The nanobody studied here covers a patch of strands and loops on a bacterial plasmid stabilization system protein. Aromatic side chains make up much of this surface, with acidic and basic residues among them and backbone groups available for hydrogen bonding. All structures and binding effects below are computed predictions, not experimental measurements.

Target sequence: MVIYRTDDFLHDVEKLPTEAKRLLKKQEAIFIKSWLDPRLHVKKLKGFEGVYSIRITRRYRVLFYFRAKDAVFFAVGHRKEIYKRK

Starting binder sequence: QVQLVESGGGLAKPGGSLRLSCVATGTILSIYIVGWYRQAPGKDRELVAEIAPGDFANYADSVKGRFTISRDDAKNAVYLQMSDLKSEDTAVYYCNIAQTEYSGGVLTSYRYWGQGTRVTVSS

A model of the two together, with the target as the first chain:
């Protein structure tokens, strides 16, 4: 499985606290090996078709969808704010 | 062109079982999110179960523990095993494939639907 990252996702990453950036890298490595790893806490989002989330920290989430067998990361941010953008 | 053909519907008694099948032509199901939706008379179509690439399954609360979604890549098919059927499971069941894309800040979703297979649960 390959992770593709949108421009919007990359801009979101630049705004993250330093610790969240480090944890994002760790979670991405886990995701590539096994996207169903329980440490990712994968959830399907209600109200959005084909959109899933993974947990970075208690406060931060990544949103993604599938393109064929690969993942497209399109947003990352604080859980209180990230779902309002969609 | 993509075609989805559902089968396996029919009449069941409460507590009984049915297995629905969705076979695709014109595409490969294993690269899509494949879903089972249902529509009871007078109600909106609702999600029952779906399976993502890598066999990640998601279920409606009303069917958890009773229904199981699975796929067979060799047959290009997705199945819904329904057990412990109840009268509220009576509906037309639709297979679909979904694809989501993010572009220009907007999520867009596309779905292709089968024709449906009827399930009736009655005593």
């Amino acid at each position: 499985m390959v992770i593709y990252r949108t421009d919007d996702f990359l801009h979101d990453v630049e705004k993250l606290p330093t610790e969240a950036k480090r944890l994002l890298k760790k979670q991405e490595a886990i995701f590539i090996k096994s996207w169903l790893d329980p440490r990712l806490h994968v959830k399907k989002l209600k109200g959005f078709e084909g959109v899933y989330s993974i947990r970075i920290t208690r406060r931060y989430r990544v949103l993604f969808y599938f393109r064929a067998k690969d993942a497209v990361f399109f947003a990352v941010g604080h859980r209180k704010e990230i779902y309002k953008r969609k | 062109q993509v075609q989805l053909v559902e089968s396996g519907g029919g009449l069941a008694k409460p507590g009984g079982s049915l297995r629905l099948s969705c076979v695709a032509t014109g595409t490969i199901l294993s690269i899509y999110i494949v879903g089972w939706y249902r529509q009871a008379p007078g109600k909106d179509r609702e999600l029952v179960a779906e399976i993502a690439p890598g066999d990640f399954a998601n279920y409606a609360d009303s069917v958890k523990g009773r229904f199981t979604i699975s796929r067979d890549d060799a047959k290009n098919a997705v199945y819904l095993q329904m057990s412990d059927l109840k009268s509220e499971d009576t509906a037309v069941y639709y297979c679909n494939i979904a694809q989501t894309e993010y572009s220009g800040g907007v999520l867009t979703s596309y779905r292709y639907w089968g024709q449906g297979t009827r399930v009736t649960v009655s005593s």

Residues are numbered sequentially along each chain, not by an antibody scheme. All three binding loops meet the target: CDR1 lies near its A68, K69 and Y52, CDR2 covers its W35, L36, K44 and F66, and CDR3 extends across its E49, Y65, F74 and D8. Each design is built on the best one so far, called the baseline, and compared with it.

## Design 1: N58->V and E101->L

Binder N58 rests against target K44, while binder E101 only grazes target Y65. Our calculations indicate that N58->V with E101->L is neutral toward complex formation. V58 and L101 make much the same contacts as the residues they replace, suggesting that neither polar group is essential. The starting sequence remains the baseline.

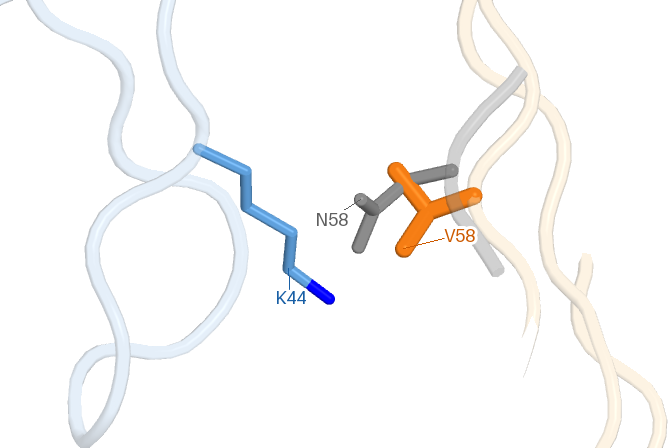
The N58->V substitution beside target K44, with the old side chain in gray, the new one in orange and the target in blue. Throughout, dashed lines are the polar contacts of just the one model drawn; only those that persist from model to model count as bonds in the text.

## Design 2: Y102->F

Binder Y102 packs against target T6, D8, Y65 and F74, hydrogen bonds to target D8 and K86, and bonds through its backbone to Y65. Think of Y102->F as a predicted downgrade to binding. No reliable pose emerges, but phenylalanine lacks the tyrosine hydroxyl, so lost hydrogen bonding is a plausible cause.

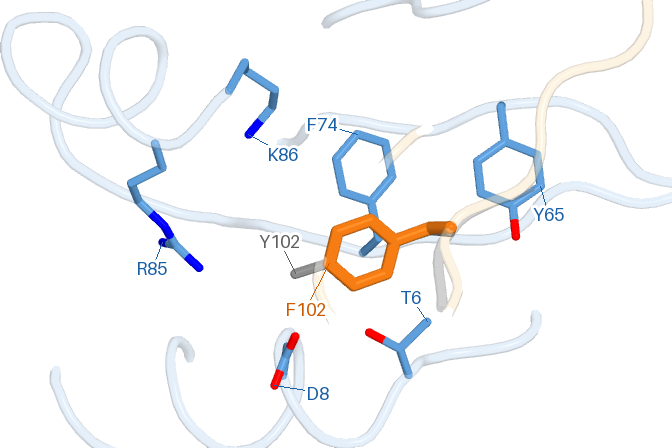
Y102->F among target T6, D8, Y65, F74 and K86.

## Design 3: S109->T

Binder S109, in CDR3, lies against target E49. In the model, S109->T leaves the nanobody a stronger binder, and it enters the baseline. T109 still touches E49, while the pose shifts and binder Y102 loses contact with target T6. The branched side chain may steady the loop, though the contacts alone do not explain the gain.

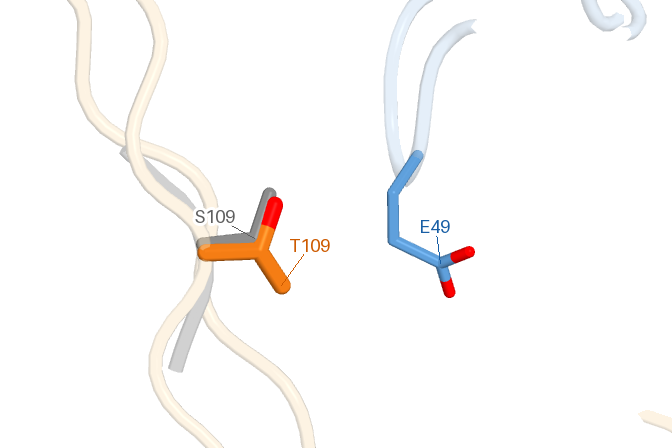
S109->T next to target E49.

## Design 4: G54->E

Binder G54, in CDR2, makes only glancing contact with target W35 and L36. With G54->E, predicted affinity stays at about the baseline level. E54 hydrogen bonds to target S34 and leans on W35, and a shifted pose brings binder A52 and the P53 backbone to W35 too. The cost of desolvating a charge may offset these contacts. The baseline is unchanged.

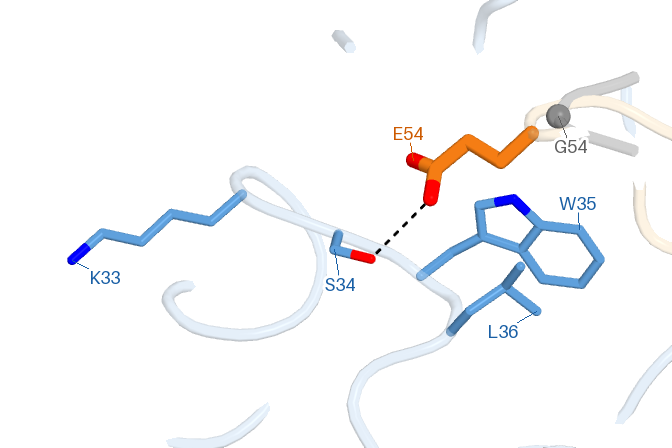
G54->E beside target K33, S34, W35 and L36.

## Design 5: I31->R

Binder I31, in CDR1, sits against target A68. With I31->R introduced, computed affinity holds steady. R31 keeps the contact, probably because the hydrocarbon stem of arginine can stand in for isoleucine. The substitution is not carried forward.

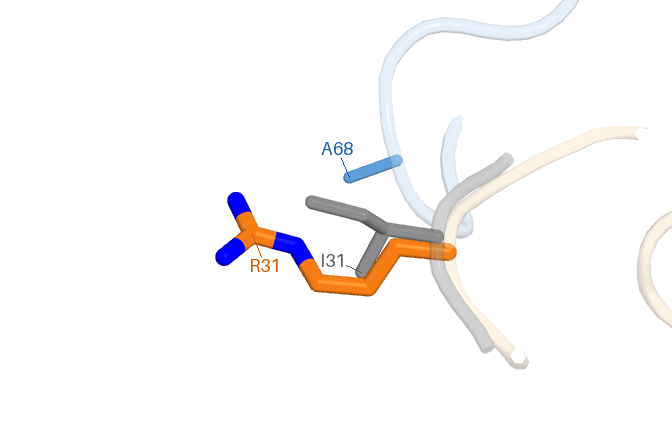
I31->R next to target A68.

## Design 6: T100->N

Binder T100, in CDR3, hydrogen bonds to the backbone of target E49 and packs against target Y65. The model suggests that T100->N may render the binder less potent at binding. N100 keeps these contacts and also bonds to the backbone of target G50, while binder Y102 and L107 reach target T6 and Y65, respectively. The pose shifts, so the added contacts may come at the price of a poorer overall fit.

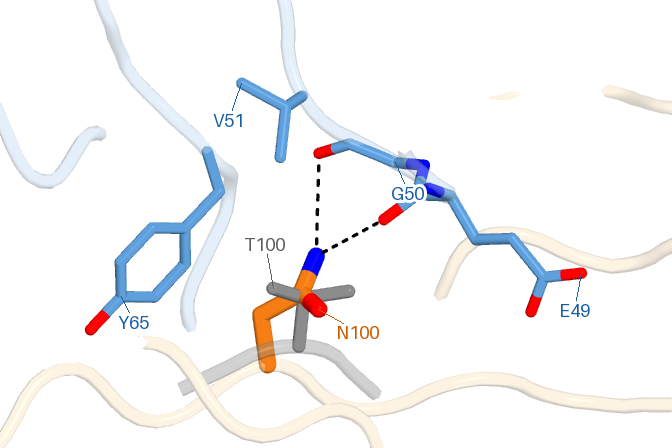
T100->N among target E49, G50, V51 and Y65.

## Design 7: I31->V

I31->V shortens the binder side chain that touches target A68 by one carbon. The calculations indicate that this disfavors complex formation. V31 touches both A68 and target K69, so no lost contact accounts for the result. Since arginine is tolerated, side-chain length may matter here.

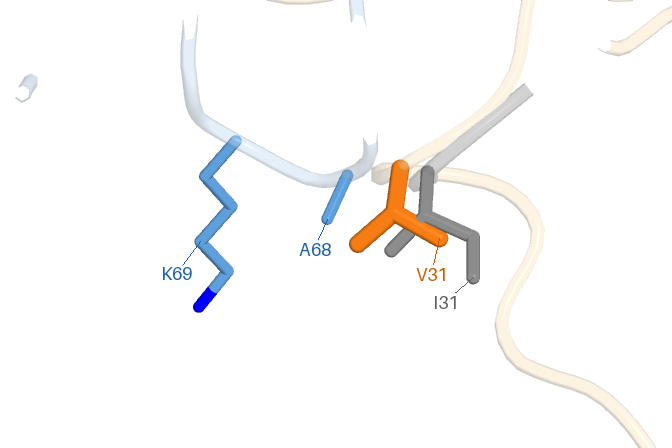
I31->V beside target A68 and K69.

## Design 8: Y102->H

In the baseline, binder Y102 hydrogen bonds to target D8 and lies against target Y65 and F74. Y102->H amounts to a large downgrade in predicted binding. The model cannot place this variant with confidence. A smaller, more polar ring probably struggles to cover the aromatic patch and reach D8.

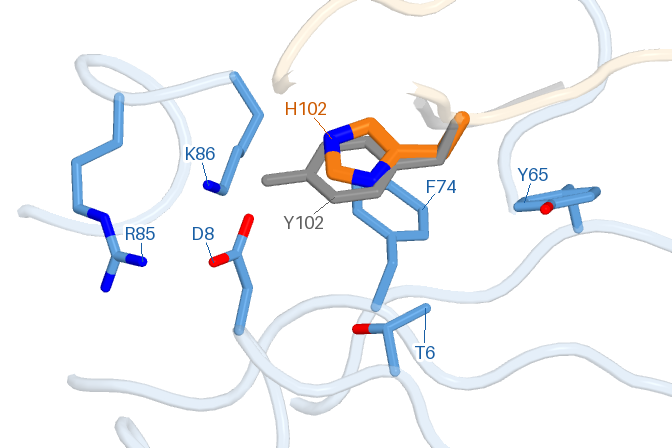
Y102->H among target T6, D8, Y65 and F74.

## Design 9: Y102->W

Y102->W enlarges the binder ring that meets target D8, Y65 and F74. The substitution is predicted to leave the nanobody a weaker binder. Yet W102 preserves the packing, the hydrogen bond to D8 and the backbone bond to Y65, and also touches target T6. The indole may make these contacts with less favorable geometry than tyrosine does.

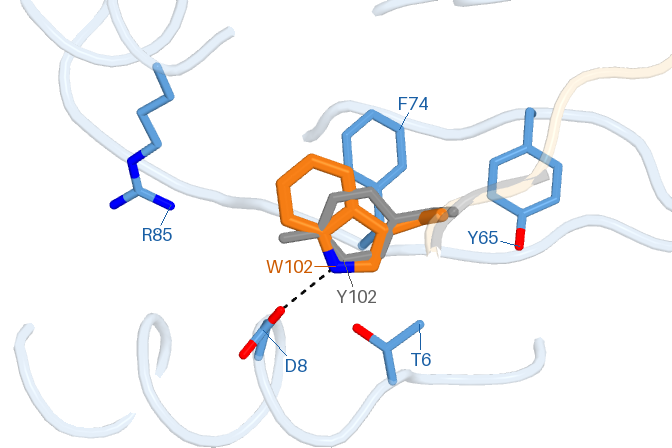
Y102->W among target T6, D8, Y65 and F74.

## Design 10: I31->D and F56->R

Binder I31 touches target A68, and binder F56, in CDR2, nestles against target W35, L36 and Y52. With I31->D and F56->R, modelled affinity is diminished versus the baseline. D31 still meets A68, but R56 loses Y52. In the shifted pose, binder A52 reaches W35 and binder T109 bonds to the target E49 backbone. Placing charges at hydrophobic contacts is a likely cost, though the two effects cannot be separated.

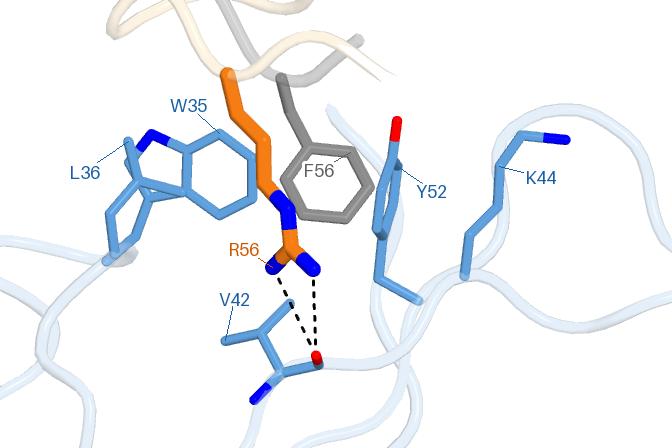
F56->R among target W35, L36, V42, K44 and Y52.

## Design 11: Y102->F and R111->K

Binder Y102 hydrogen bonds to target D8, and binder R111 forms a salt bridge with target E49. With Y102->F and R111->K introduced, predicted affinity falls. K111 keeps the salt bridge, and binder Y37 gains a hydrogen bond to E49. F102 retains its packing and backbone bond but loses the bond to D8. Design 2 suggests that the missing hydroxyl could be enough to explain the decline.

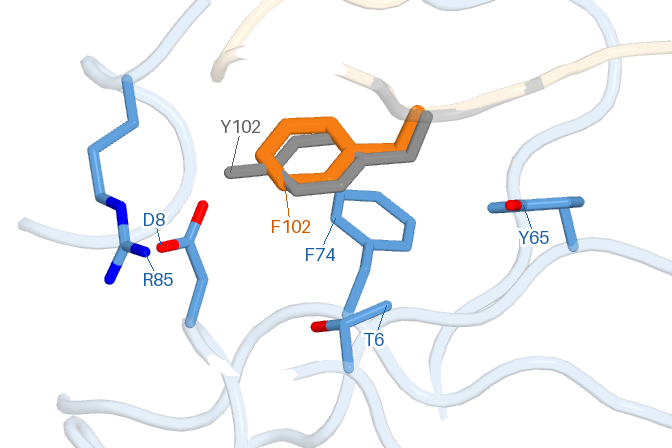
Y102->F among target T6, D8, Y65, F74 and R85.

## Design 12: G54->E and R111->H

Binder G54 brushes target W35 and L36, while binder R111 pairs with target E49. By prediction, G54->E with R111->H may render the binder more potent at binding, and both join T109 in the baseline. The pose shifts, E54 hydrogen bonds to W35, and H111 scarcely reaches E49. G54->E alone is neutral, so the gain appears to need H111, either by itself or together with E54. The contacts do not show why giving up a salt bridge should help.

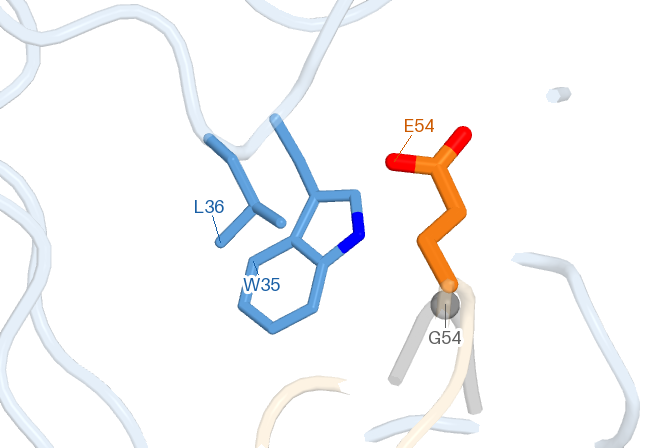
G54->E beside target W35 and L36.

## Design 13: Y102->G

In the new baseline, binder Y102 contacts target T6, D8, Y65 and F74. Our calculations indicate that Y102->G strongly disfavors complex formation. G102 makes no lasting contact, the pose moves, and binder L107 parts from target V51. Removing the ring probably both uncovers the aromatic patch and loosens CDR3.

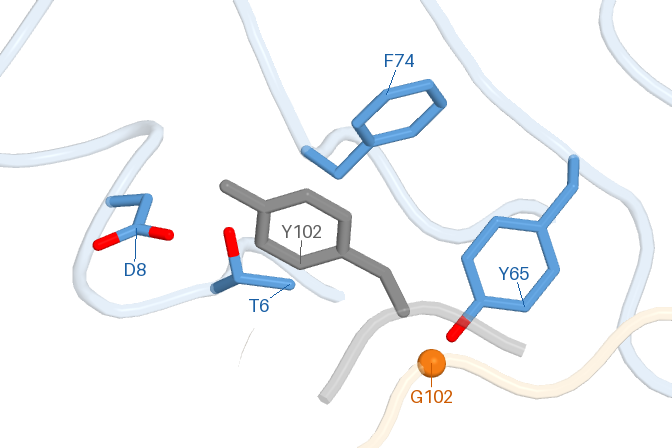
Y102->G among target T6, D8, Y65 and F74.

## Design 14: Y102->R

Y102->R puts a positive charge where the binder's tyrosine meets target D8, Y65 and F74. Think of it as a severe downgrade to modelled binding. No dependable pose is found. Arginine could in principle pair with D8, but its flexible chain seems a poor replacement for a ring against the aromatic residues.

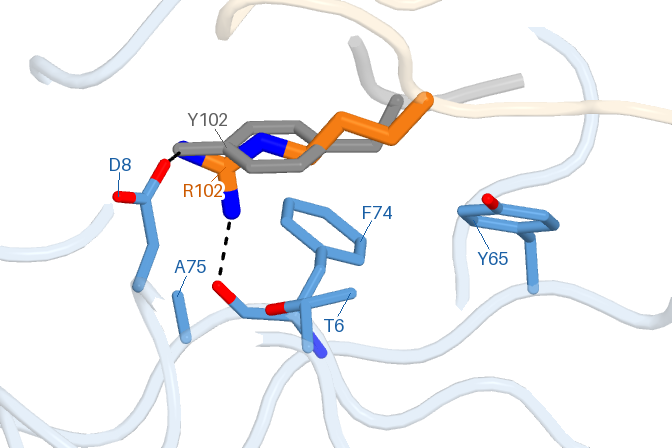
Y102->R among target T6, D8, Y65, F74 and A75.

## Design 15: E50->D and F56->L

Binder E50, in CDR2, forms a salt bridge with target K44, and binder F56 lies against target W35, L36 and Y52. Together, E50->D and F56->L leave a far weaker predicted binder. Its placement is uncertain. Aspartate may fall short of K44 and leucine may cover less surface, but neither substitution is tested alone.

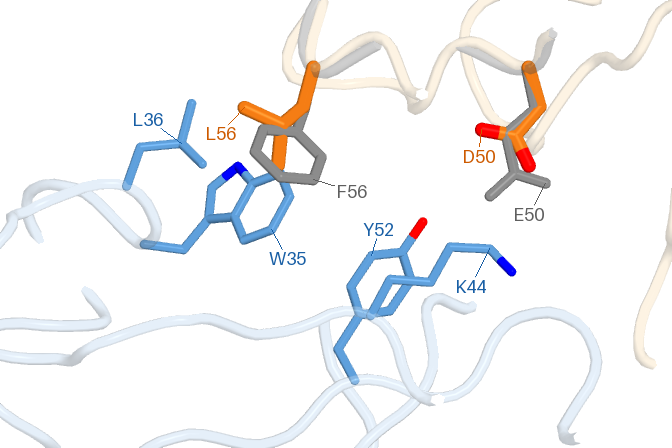
F56->L and E50->D laid onto the earlier design's pose, with target W35, L36, K44 and Y52.

## Design 16: E54->D and Y102->P

Binder E54 hydrogen bonds to target W35, while binder Y102 bonds to target D8 and, through its backbone, to target Y65. With E54->D and Y102->P, computed affinity lies far below the baseline. The model settles on no trustworthy pose. Proline lacks both the aromatic ring and a backbone NH, making it the likelier cause, although D54 may contribute.

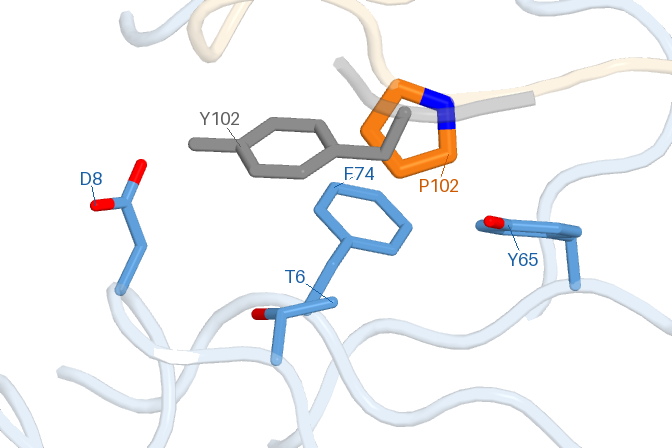
Y102->P laid onto the earlier design's pose, with target T6, D8, Y65 and F74.

## Design 17: T100->V

Binder T100 bonds to the target E49 backbone and touches target Y65. With T100->V introduced, expected affinity falls. V100 packs against target G50 and Y65, but a methyl group in place of the hydroxyl cannot form the hydrogen bond. Taken with T100->N, this suggests that the site favors both the compact shape of threonine and its hydroxyl.

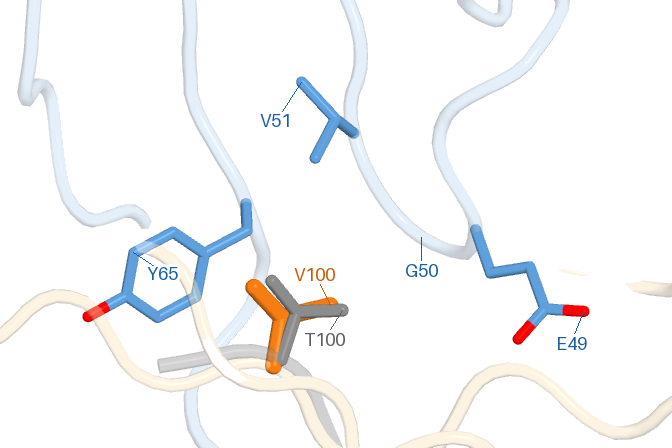
T100->V among target E49, G50, V51 and Y65.

## Design 18: S30->R

Binder S30, in CDR1, only skims target K69. The model suggests that S30->R may render the binder much less potent at binding. R30 finds no stable partner, so the contacts do not explain so large a loss. Repulsion from the positively charged K69 is one possibility.

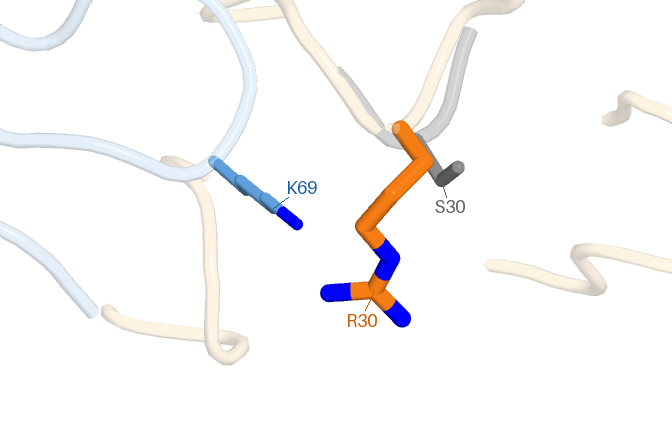
S30->R near target K69.

## Design 19: P53->M

Binder P53, in CDR2, rests on target F66. With P53->M, predicted affinity improves over the baseline, and the substitution is kept. M53 touches both F66 and target W35, and binder A52 also meets W35, although binder E54 loses its hydrogen bond there. The longer, flexible hydrophobic side chain probably fills the space between these aromatic residues better.

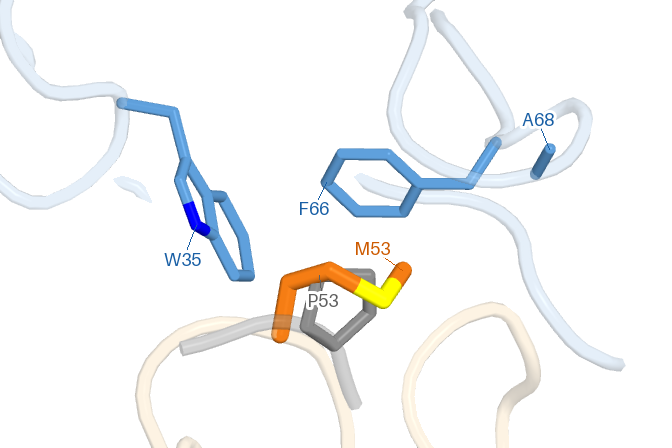
P53->M among target W35, F66 and A68.

## What the target favors

The best design carries S109->T, G54->E, R111->H and P53->M. It is predicted to bind far better than the starting nanobody, and its interface is modelled with moderate confidence.

Final binder sequence: QVQLVESGGGLAKPGGSLRLSCVATGTILSIYIVGWYRQAPGKDRELVAEIAMEDFANYADSVKGRFTISRDDAKNAVYLQMSDLKSEDTAVYYCNIAQTEYSGGVLTTYHYWGQGTRVTVSS

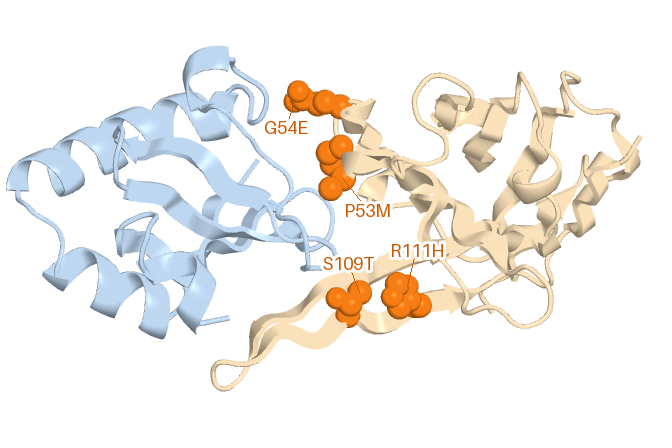
The whole final complex, with the target in pale blue, the binder in pale orange and the side chains that differ from the start as orange spheres.

The predictions most clearly favor tyrosine at binder position 102, where a ring covers target Y65 and F74 and a hydroxyl reaches target D8. Phenylalanine and tryptophan fare worse, and histidine, arginine and glycine far worse. Elsewhere in CDR3, they favor threonine at 100, bonded to the target E49 backbone, and threonine over serine at 109.

In CDR2, the predictions favor methionine at 53, spanning target W35 and F66, and keeping binder E50 and F56 together, with the acid facing target K44 and the ring against target W35, L36 and Y52. Binder E54 and H111 are favored as a pair, and in the final model they hydrogen bond to target S34 and E49, respectively.

Binder positions 58 and 101 appear to tolerate hydrophobic replacements, and 31 accepts isoleucine or arginine. The predictions argue against arginine at 30, valine at 31, the combination of aspartate at 31 with arginine at 56, and every tested replacement of binder T100 or Y102.